The target is nucleoside triphosphate pyrophosphatase from Ehrlichia ruminantium.

Target sequence: MFKFDNLILASSSKQRLCLLNQLGVLPGEIVIPNIDESPLKKELPKIYSMRVAKEKVIKVSLLYPKKFILGADTVVCCGRKILPKAETEDQAFEILELISGRRHRVYTSVYLYAPSKKLHYRSVMTVVKIKRLSVKEINSYILSGEWKGKAGACNIQGNAGKFVISINGSYSSVIGLPLYETYSILSQYFPI

Starting minibinder sequence: GLTEDERDARSDEVHEMFQDAFLKHFGAALENASVIEQVDKYDALEFYFYQFMRENGIEQGEMTNEQFDEAIDYAVEKANQ

Backbone model:
């Protein structure tokens, strides 16, 4: 595990920090970008994830112009419908009903802003198939509290993993940081 | 022939074109529909789009614009039945 004092993780996500640590990387600092993460009218899910991830790294780069800034954003959708982070149990129930028995898409976009002002990025799409959920299964999951703060109301790394029939794409991308793509970008600047 | 990277890029492009086609053909009609109704229509369109590809031996990474237009025309017709 190597600490890179010139690398900032622009994220409040503990899952993204854990994933970055799986690459053997400790960021020198964590900075929360505090940007407006609302989608634009009729914005496509992939474009939305890319825009927010980019805005996070640009925002932080203004405060730390001599640092590498790594940021990401994860968007969950059914078709063109972007699924928000649920703020209430009723909203979590509605989201879980929507993804029940169908395939949904998860887009995670990762950006690295270099001190040279060069911008590197990748966007990763993953298809997740969820079994048909009974009302009892949905209610039990909501009581667990795992839905809180998660795009699409699911933490597939946790208890909701038992509902996942298949993943076509990147597991780590669904969690919040695509490890292959992040490694590909970071290895250009860091000995990992 | 196309490289694997070129096939992957085209596959992503076709998916984006599909999302735009859905909005073009159904966006106004579904503006006030429930989320479930909108997603069900999207899934139906996608089902018939892939059905057309499968029946015609079309791979998404190699799909031409003409093939895309044909697949969409087919899928829209089927989804409106």
């Amino acid at each position: 595990m190597f600490k890179f004092d010139n690398l900032i993780l622009a994220s409040s996500s503990k899952q993204r920090l854990c994933l970055l640590n799986q690459l053997g990387v400790l960021p020198g600092e964590i900075v929360i970008p505090n940007i407006d993460e609302s989608p634009l009218k009729k914005e496509l899910p992939k474009i939305y994830s890319m825009r927010v991830a980019k805005e996070k790294v640009i925002k932080v780069s203004l405060l730390y112009p001599k640092k590498f800034i790594l940021g990401a954003d994860t968007v969950v959708c059914c078709g063109r419908k972007i699924l928000p982070k649920a703020e209430t149990e009723d909203q979590a129930f509605e989201i879980l009903e929507l993804i029940s028995g169908r395939r949904h898409r998860v887009y995670t976009s990762v950006y690295l802003y270099a001190p040279s002002k060069k911008l590197h990025y990748r966007s990763v799409m993953t298809v997740v198939k969820i079994k048909r959920l009974s009302v009892k299964e949905i209610n039990s999951y909501i009581l667990s509290g795992e839905w809180k703060g998660k795009a699409g109301a699911c933490n597939i790394q946790g208890n909701a993993g038992k509902f996942v029939i298949s993943i076509n794409g990147s597991y780590s991308s669904v969690i919040g940081l695509p490890l292959y793509e992040t490694y590909s970008i970071l290895s250009q600047y860091f000995p990992i | 022939g196309l490289t694997e990277d070129e096939r992957d890029a085209r596959s992503d492009e076709v998916h984006e074109m599909f999302q735009d086609a859905f909005l073009k053909h159904f966006g106004a009609a579904l503006e006030n529909a429930s989320v479930i109704e909108q997603v069900d229509k999207y899934d139906a369109l996608e089902f018939y789009f892939y059905q057309f590809m499968r029946e015609n031996g079309i791979e998404q990474g190699e799909m031409t614009n003409e093939q895309f237009d044909e697949a969409i025309d087919y899928a829209v017709e089927k989804a409106n039945q």

None of these binders has been made or tested, so every structure and outcome is computed rather than measured.

## L23W/Y42A

In the starting binder, our first incumbent, L23 on helix 1 rests against target R80, and Y42 on helix 2 against target G79. Is L23W/Y42A predicted to weaken or strengthen the association?

It weakens it greatly, and the modelled binder has no reliable position on the target. Added bulk at 23 or the missing ring at 42 could be responsible.

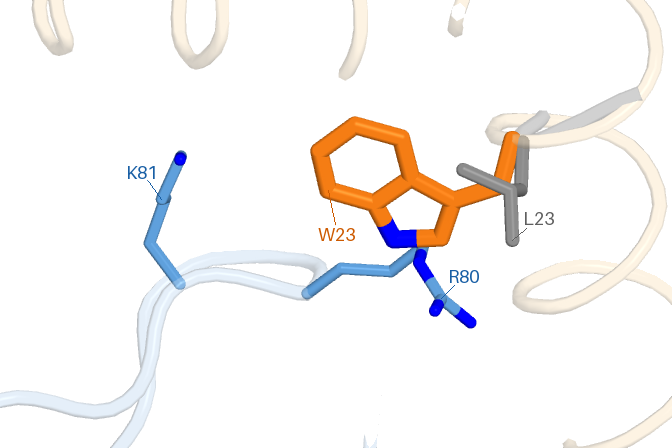
L23W, overlaid on the earlier design's pose near target R80 and K81, with the old side chain gray, the new one orange and target residues blue. In every panel, a dashed line is a polar contact in that particular model; the discussion ignores those that don't recur across predictions.

## D20E/Y50E

Binder D20 on helix 1 only grazes target L44, as Y50 on helix 2 does target R105. Is D20E/Y50E predicted to bind more strongly?

Yes, and it becomes the incumbent. E20 makes no lasting contact, but binder E50 and E46 both gain salt bridges to R103 on a target strand. Placing an acid near these arginines probably helps, although neither mutation is tried alone.

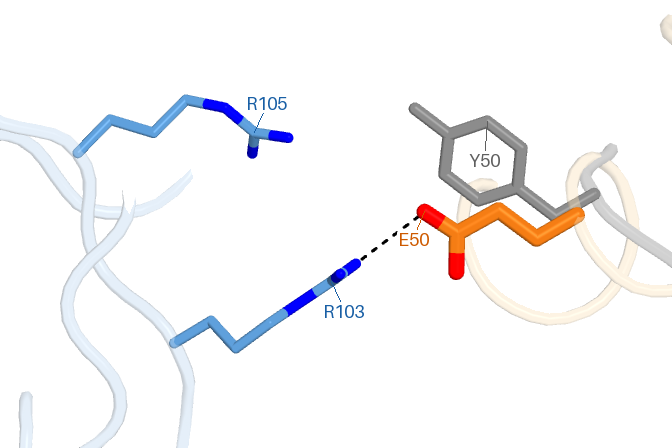
Y50E with target R103 and R105.

## Y42L

Binder Y42 lies against G79 in a target loop. Would you expect Y42L to enhance affinity, reduce it or leave it unchanged?

It reduces predicted affinity. L42 still touches target G79. Elsewhere, binder D12 replaces E16 as the partner of target K46, and binder Q19 leaves target L44 and hydrogen-bonds to target R80. Glycine leaves its backbone exposed, and a flat ring may cover that better than branched leucine.

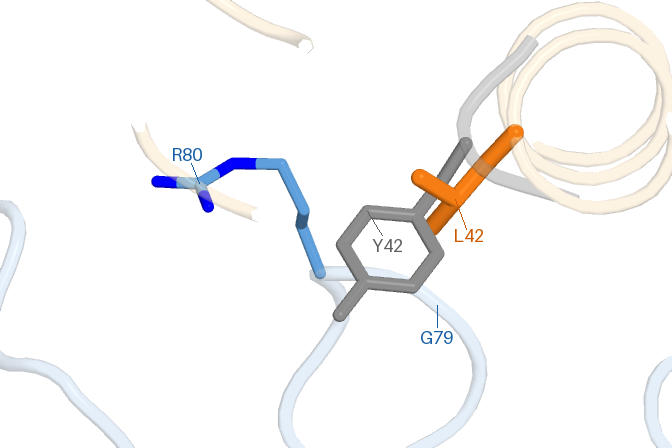
Y42L beside target G79 and R80.

## D40G

D40, on binder helix 2, forms a salt bridge with target R102. Does D40G weaken or strengthen the modelled association?

It weakens it severely, leaving no trustworthy pose. Glycine removes the carboxylate and tends to loosen helices, and either effect could contribute.

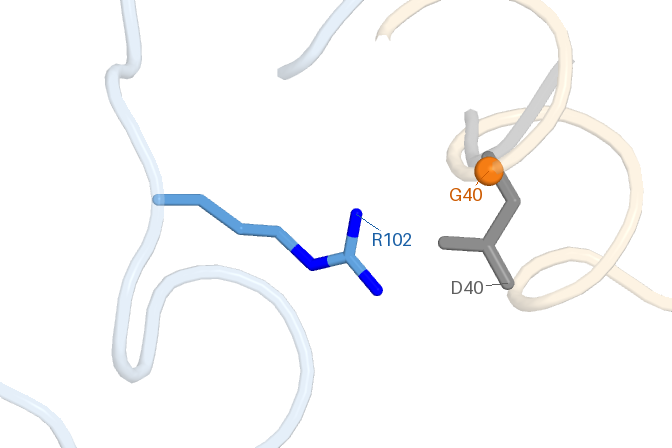
D40G with target R102.

## L23D

Binder L23 lays a hydrophobic side chain against target R80. Is L23D predicted to bind more strongly?

Yes, by a wide margin, and the incumbent now carries D20E/L23D/Y50E. D23 keeps the packing against R80 and adds a salt bridge, suggesting that a short acid suits this arginine. Along helix 1, D12 also pairs with target K46, H15 settles against target Y107, and E16 against target L44.

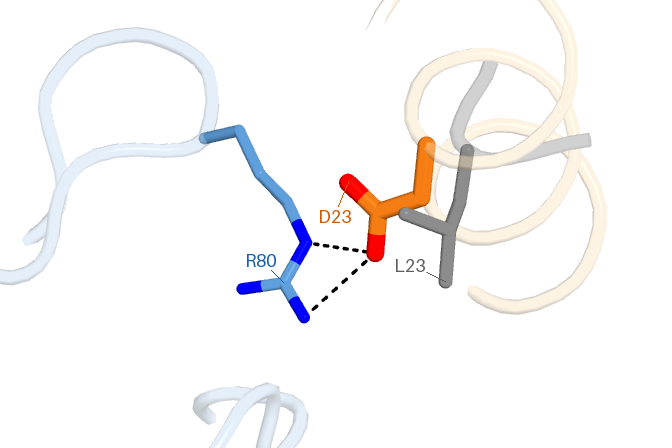
L23D beside target R80.

## D23E/Y42W

Binder D23 pairs with target R80, while binder Y42 now covers target G79 and R80. Is D23E/Y42W, which enlarges both side chains, expected to be affinity-enhancing, affinity-reducing or neutral?

It is predicted to reduce affinity sharply. W42 keeps the loop contacts, but E23 loses R80 and merely brushes target K42, and helix 1 loses packing against target L44, P45 and Y107. The longer acid may fit poorly, though tryptophan could share the blame.

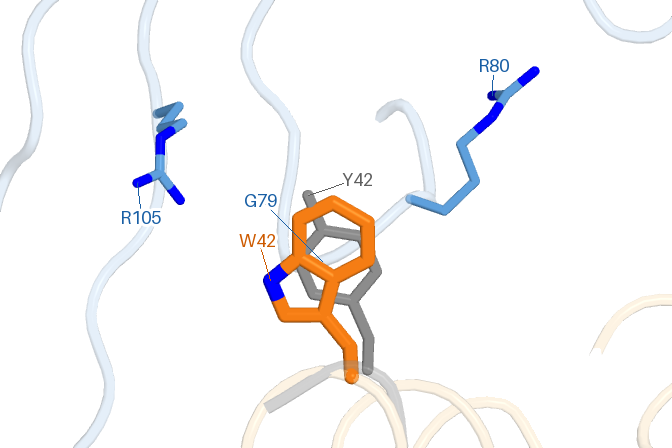
Y42W with target G79, R80 and R105.

## I36E/E50N

On binder helix 2, I36 lightly touches target L98 and R102, and E50 bridges to target R103. Does I36E/E50N weaken or strengthen the predicted association?

It weakens it greatly, and no dependable arrangement emerges. Asparagine cannot keep the salt bridge, and a charge near hydrophobic L98 may be unwelcome, but the two effects cannot be separated.

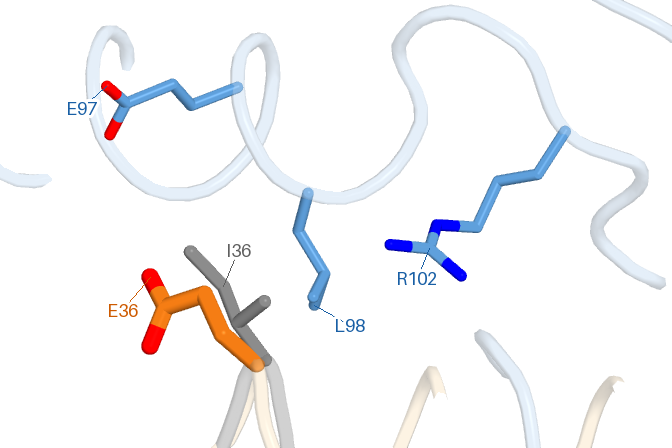
I36E, overlaid on the earlier design's pose, with target E97, L98 and R102.

## E16D/D69N

Binder E16 leans on target L44 and pairs with target K46, whereas D69 on binder helix 3 has no consistent target contact. Is E16D/D69N predicted to bind more strongly?

No, its computed binding is weaker. D16 retains the salt bridge and N69 stays unengaged, but binder D12 loses K46 and binder Q19 loses L44. Its place at the interface makes the shortened residue 16 the likelier cause.

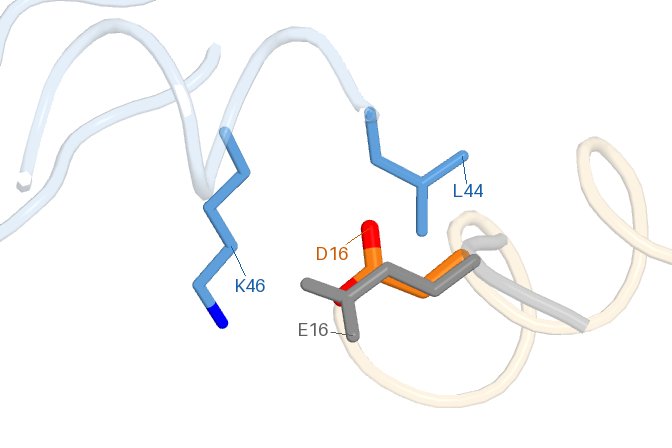
E16D beside target L44 and K46.

## D40E/Y42Q

Binder D40 pairs with target R102, and binder Y42 covers target G79 and R80. How would you class the expected effect of D40E/Y42Q on affinity: enhancing, reducing or neutral?

It is strongly reducing in the prediction, and the binder cannot be placed with confidence. The charge at 40 survives, so the extra length there, the lost ring at 42, or both probably matter.

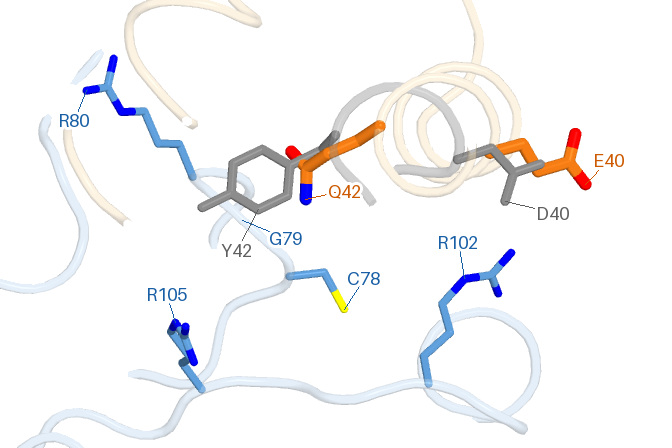
D40E/Y42Q with target C78, G79, R80, R102 and R105.

## D23P

Binder D23 both packs against target R80 and complements its charge. Is D23P predicted to weaken or strengthen the association?

It weakens it by a large margin. P23 still touches R80, and binder Q19 gains a backbone hydrogen bond with that arginine, but the salt bridge is gone, as are the helix 1 contacts that arrived with L23D. Besides removing the charge, proline may distort the helix.

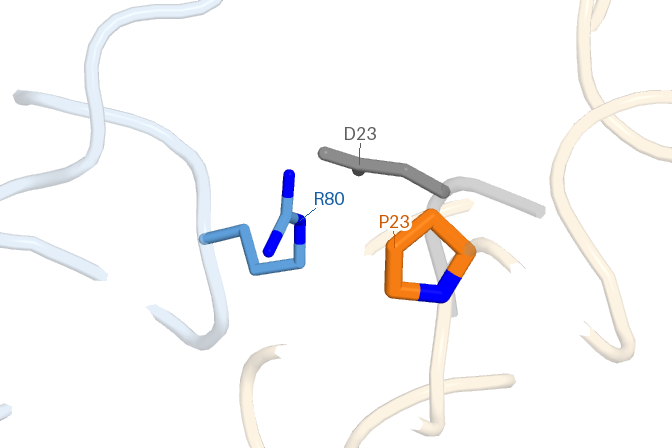
D23P with target R80.

## E16D

Binder E16 reaches both L44 and K46 on the target. Is E16D on its own predicted to bind more strongly?

No, modelled binding is weaker, even without D69N. D16 pairs with K46 but no longer rests on L44. Binder D12 loses K46 and binder Q19 loses target P45, although binder H15 picks up target M125. Glutamate's extra methylene seems to allow packing and charge pairing together.

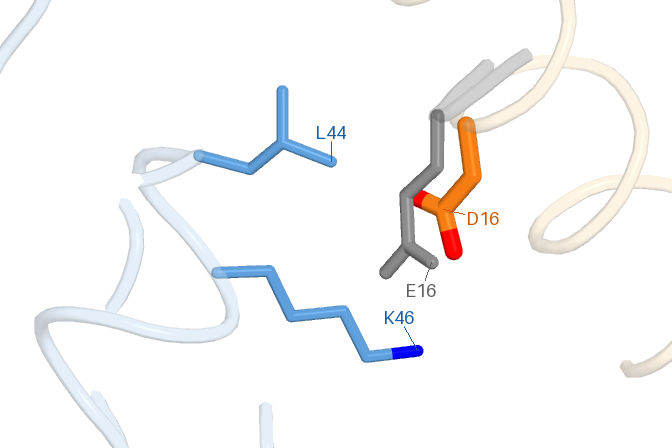
E16D with target L44 and K46.

## Q19L/D40E

Q19 on binder helix 1 nestles against target L44, P45 and R80, while binder D40 bridges to target R102. Should Q19L/D40E be expected to enhance affinity, reduce it or do neither?

Predicted affinity falls. L19 keeps only P45, E40 scarcely meets R102, and helix 1 loses further contacts with target L44, K46 and Y107. Glutamate may put its charge in the wrong place for R102, but either mutation could account for the decline.

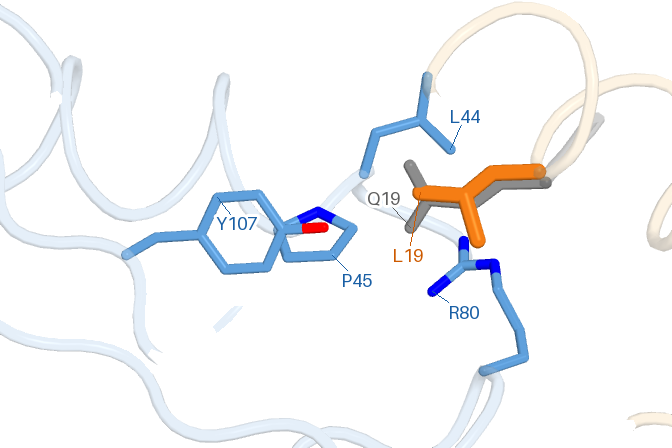
Q19L with target L44, P45, R80 and Y107.

## D40Y

Binder D40 offers target R102 a small, negatively charged partner. Does D40Y weaken or strengthen the computed association?

It weakens it greatly. Y40 lies against R102 without a salt bridge, and binder E16 leaves target L44, while binder Q19 gains a hydrogen bond to target Y107. Aromatic packing apparently cannot replace a short acid here.

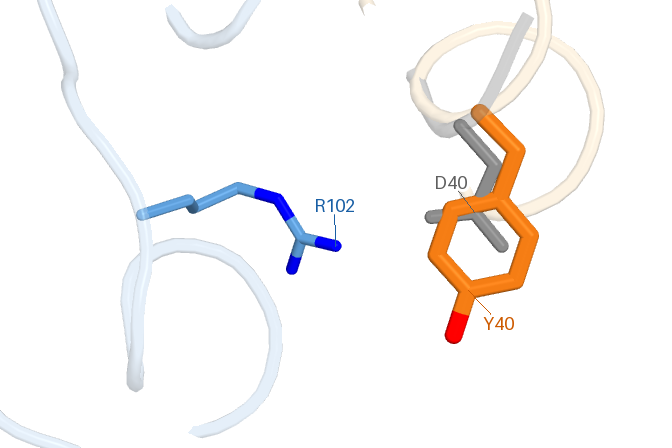
D40Y beside target R102.

## D12Q/Y42Q

Binder D12 pairs with target K46, and binder Y42 sits on target G79 and R80. Is D12Q/Y42Q predicted to bind more strongly?

No, it is predicted to bind far more weakly. Q12 touches target M125 instead, and Q42 only skims target C78, G79 and R80. Binder H15 gives up target Y107 and hydrogen-bonds to target R105, among other shifts on helix 1. Losing the charge and losing the ring may both count.

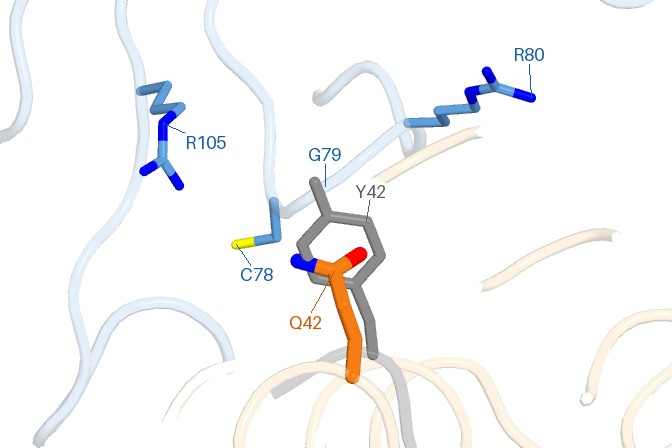
Y42Q with target C78, G79, R80 and R105.

## D23Q

Binder D23 holds target R80 through packing and a salt bridge. Would you predict D23Q to be affinity-enhancing, affinity-reducing or neutral?

Computed affinity drops steeply. Q23 packs against R80 and hydrogen-bonds to it, and binder Q19 adds a backbone hydrogen bond there, yet helix 1 loses packing against target L44, P45 and Y107. Neutral hydrogen bonds seem a poor substitute for aspartate's compact charge.

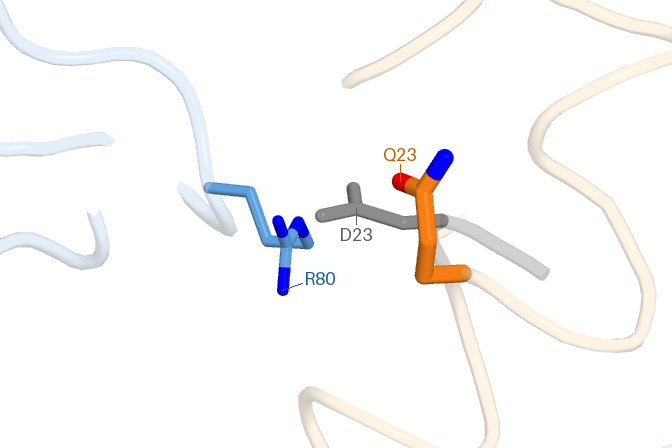
D23Q beside target R80.

## E16K/V35W

Binder E16 contacts target L44 and K46, and V35 on binder helix 2 meets L98 on a target helix. Is E16K/V35W predicted to weaken or strengthen the association?

It weakens it severely. K16 finds no stable partner, W35 rests on target K81 instead of L98, and binder H15 loses its packing against target Y107. Repulsion from K46 is plausible, as is a tryptophan too large for valine's place.

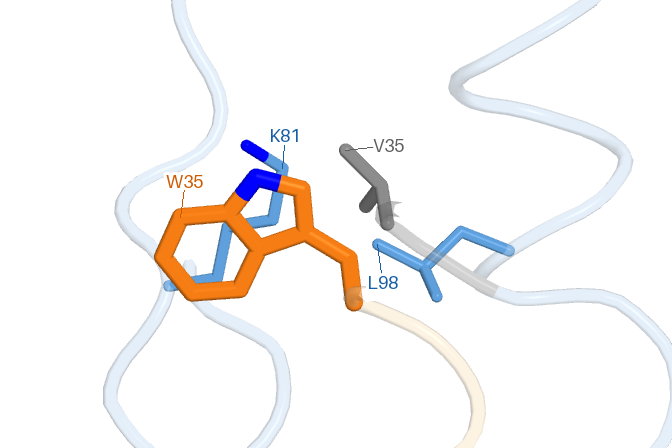
V35W with target K81 and L98.

## What the predictions favor

The best design in the series is the last incumbent, D20E/L23D/Y50E, which is predicted to bind far better than the start.

Final sequence: GLTEDERDARSDEVHEMFQEAFDKHFGAALENASVIEQVDKYDALEFYFEQFMRENGIEQGEMTNEQFDEAIDYAVEKANQ

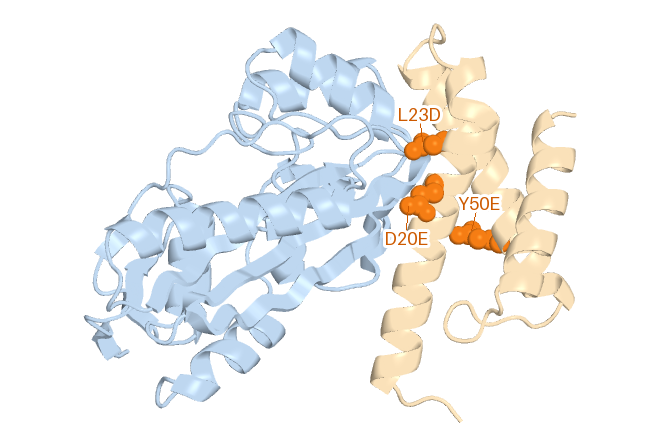
The final complex, with the target pale blue, the binder pale orange and the side chains that differ from the start as orange spheres.

The predictions favor acids of suitable length facing this target's basic surface. On binder helix 1, D23 pairs with target R80, and D12 and E16 with target K46. On helix 2, D40 and D43 meet target R102, E46 meets target R103 and R105, and E50 meets target R103. Single mutations support aspartate at 23 and 40, glutamate at 16, and tyrosine at 42 over the target's G79 and R80.

The remaining packing is supported mainly by the modelled structure: binder H15 on target R105 and Y107, binder Q19 on target L44, P45 and R80, binder F22 on target R80, and the binder's small hydrophobic V35 and V39 on target L98.

The predictions disfavor removing the charge at binder positions 23 or 40, shortening E16, and replacing Y42 with leucine. Lengthening D23 or D40, reversing the charge at 16, and the other replacements tried at 42 also fare poorly, though each appears only alongside another mutation.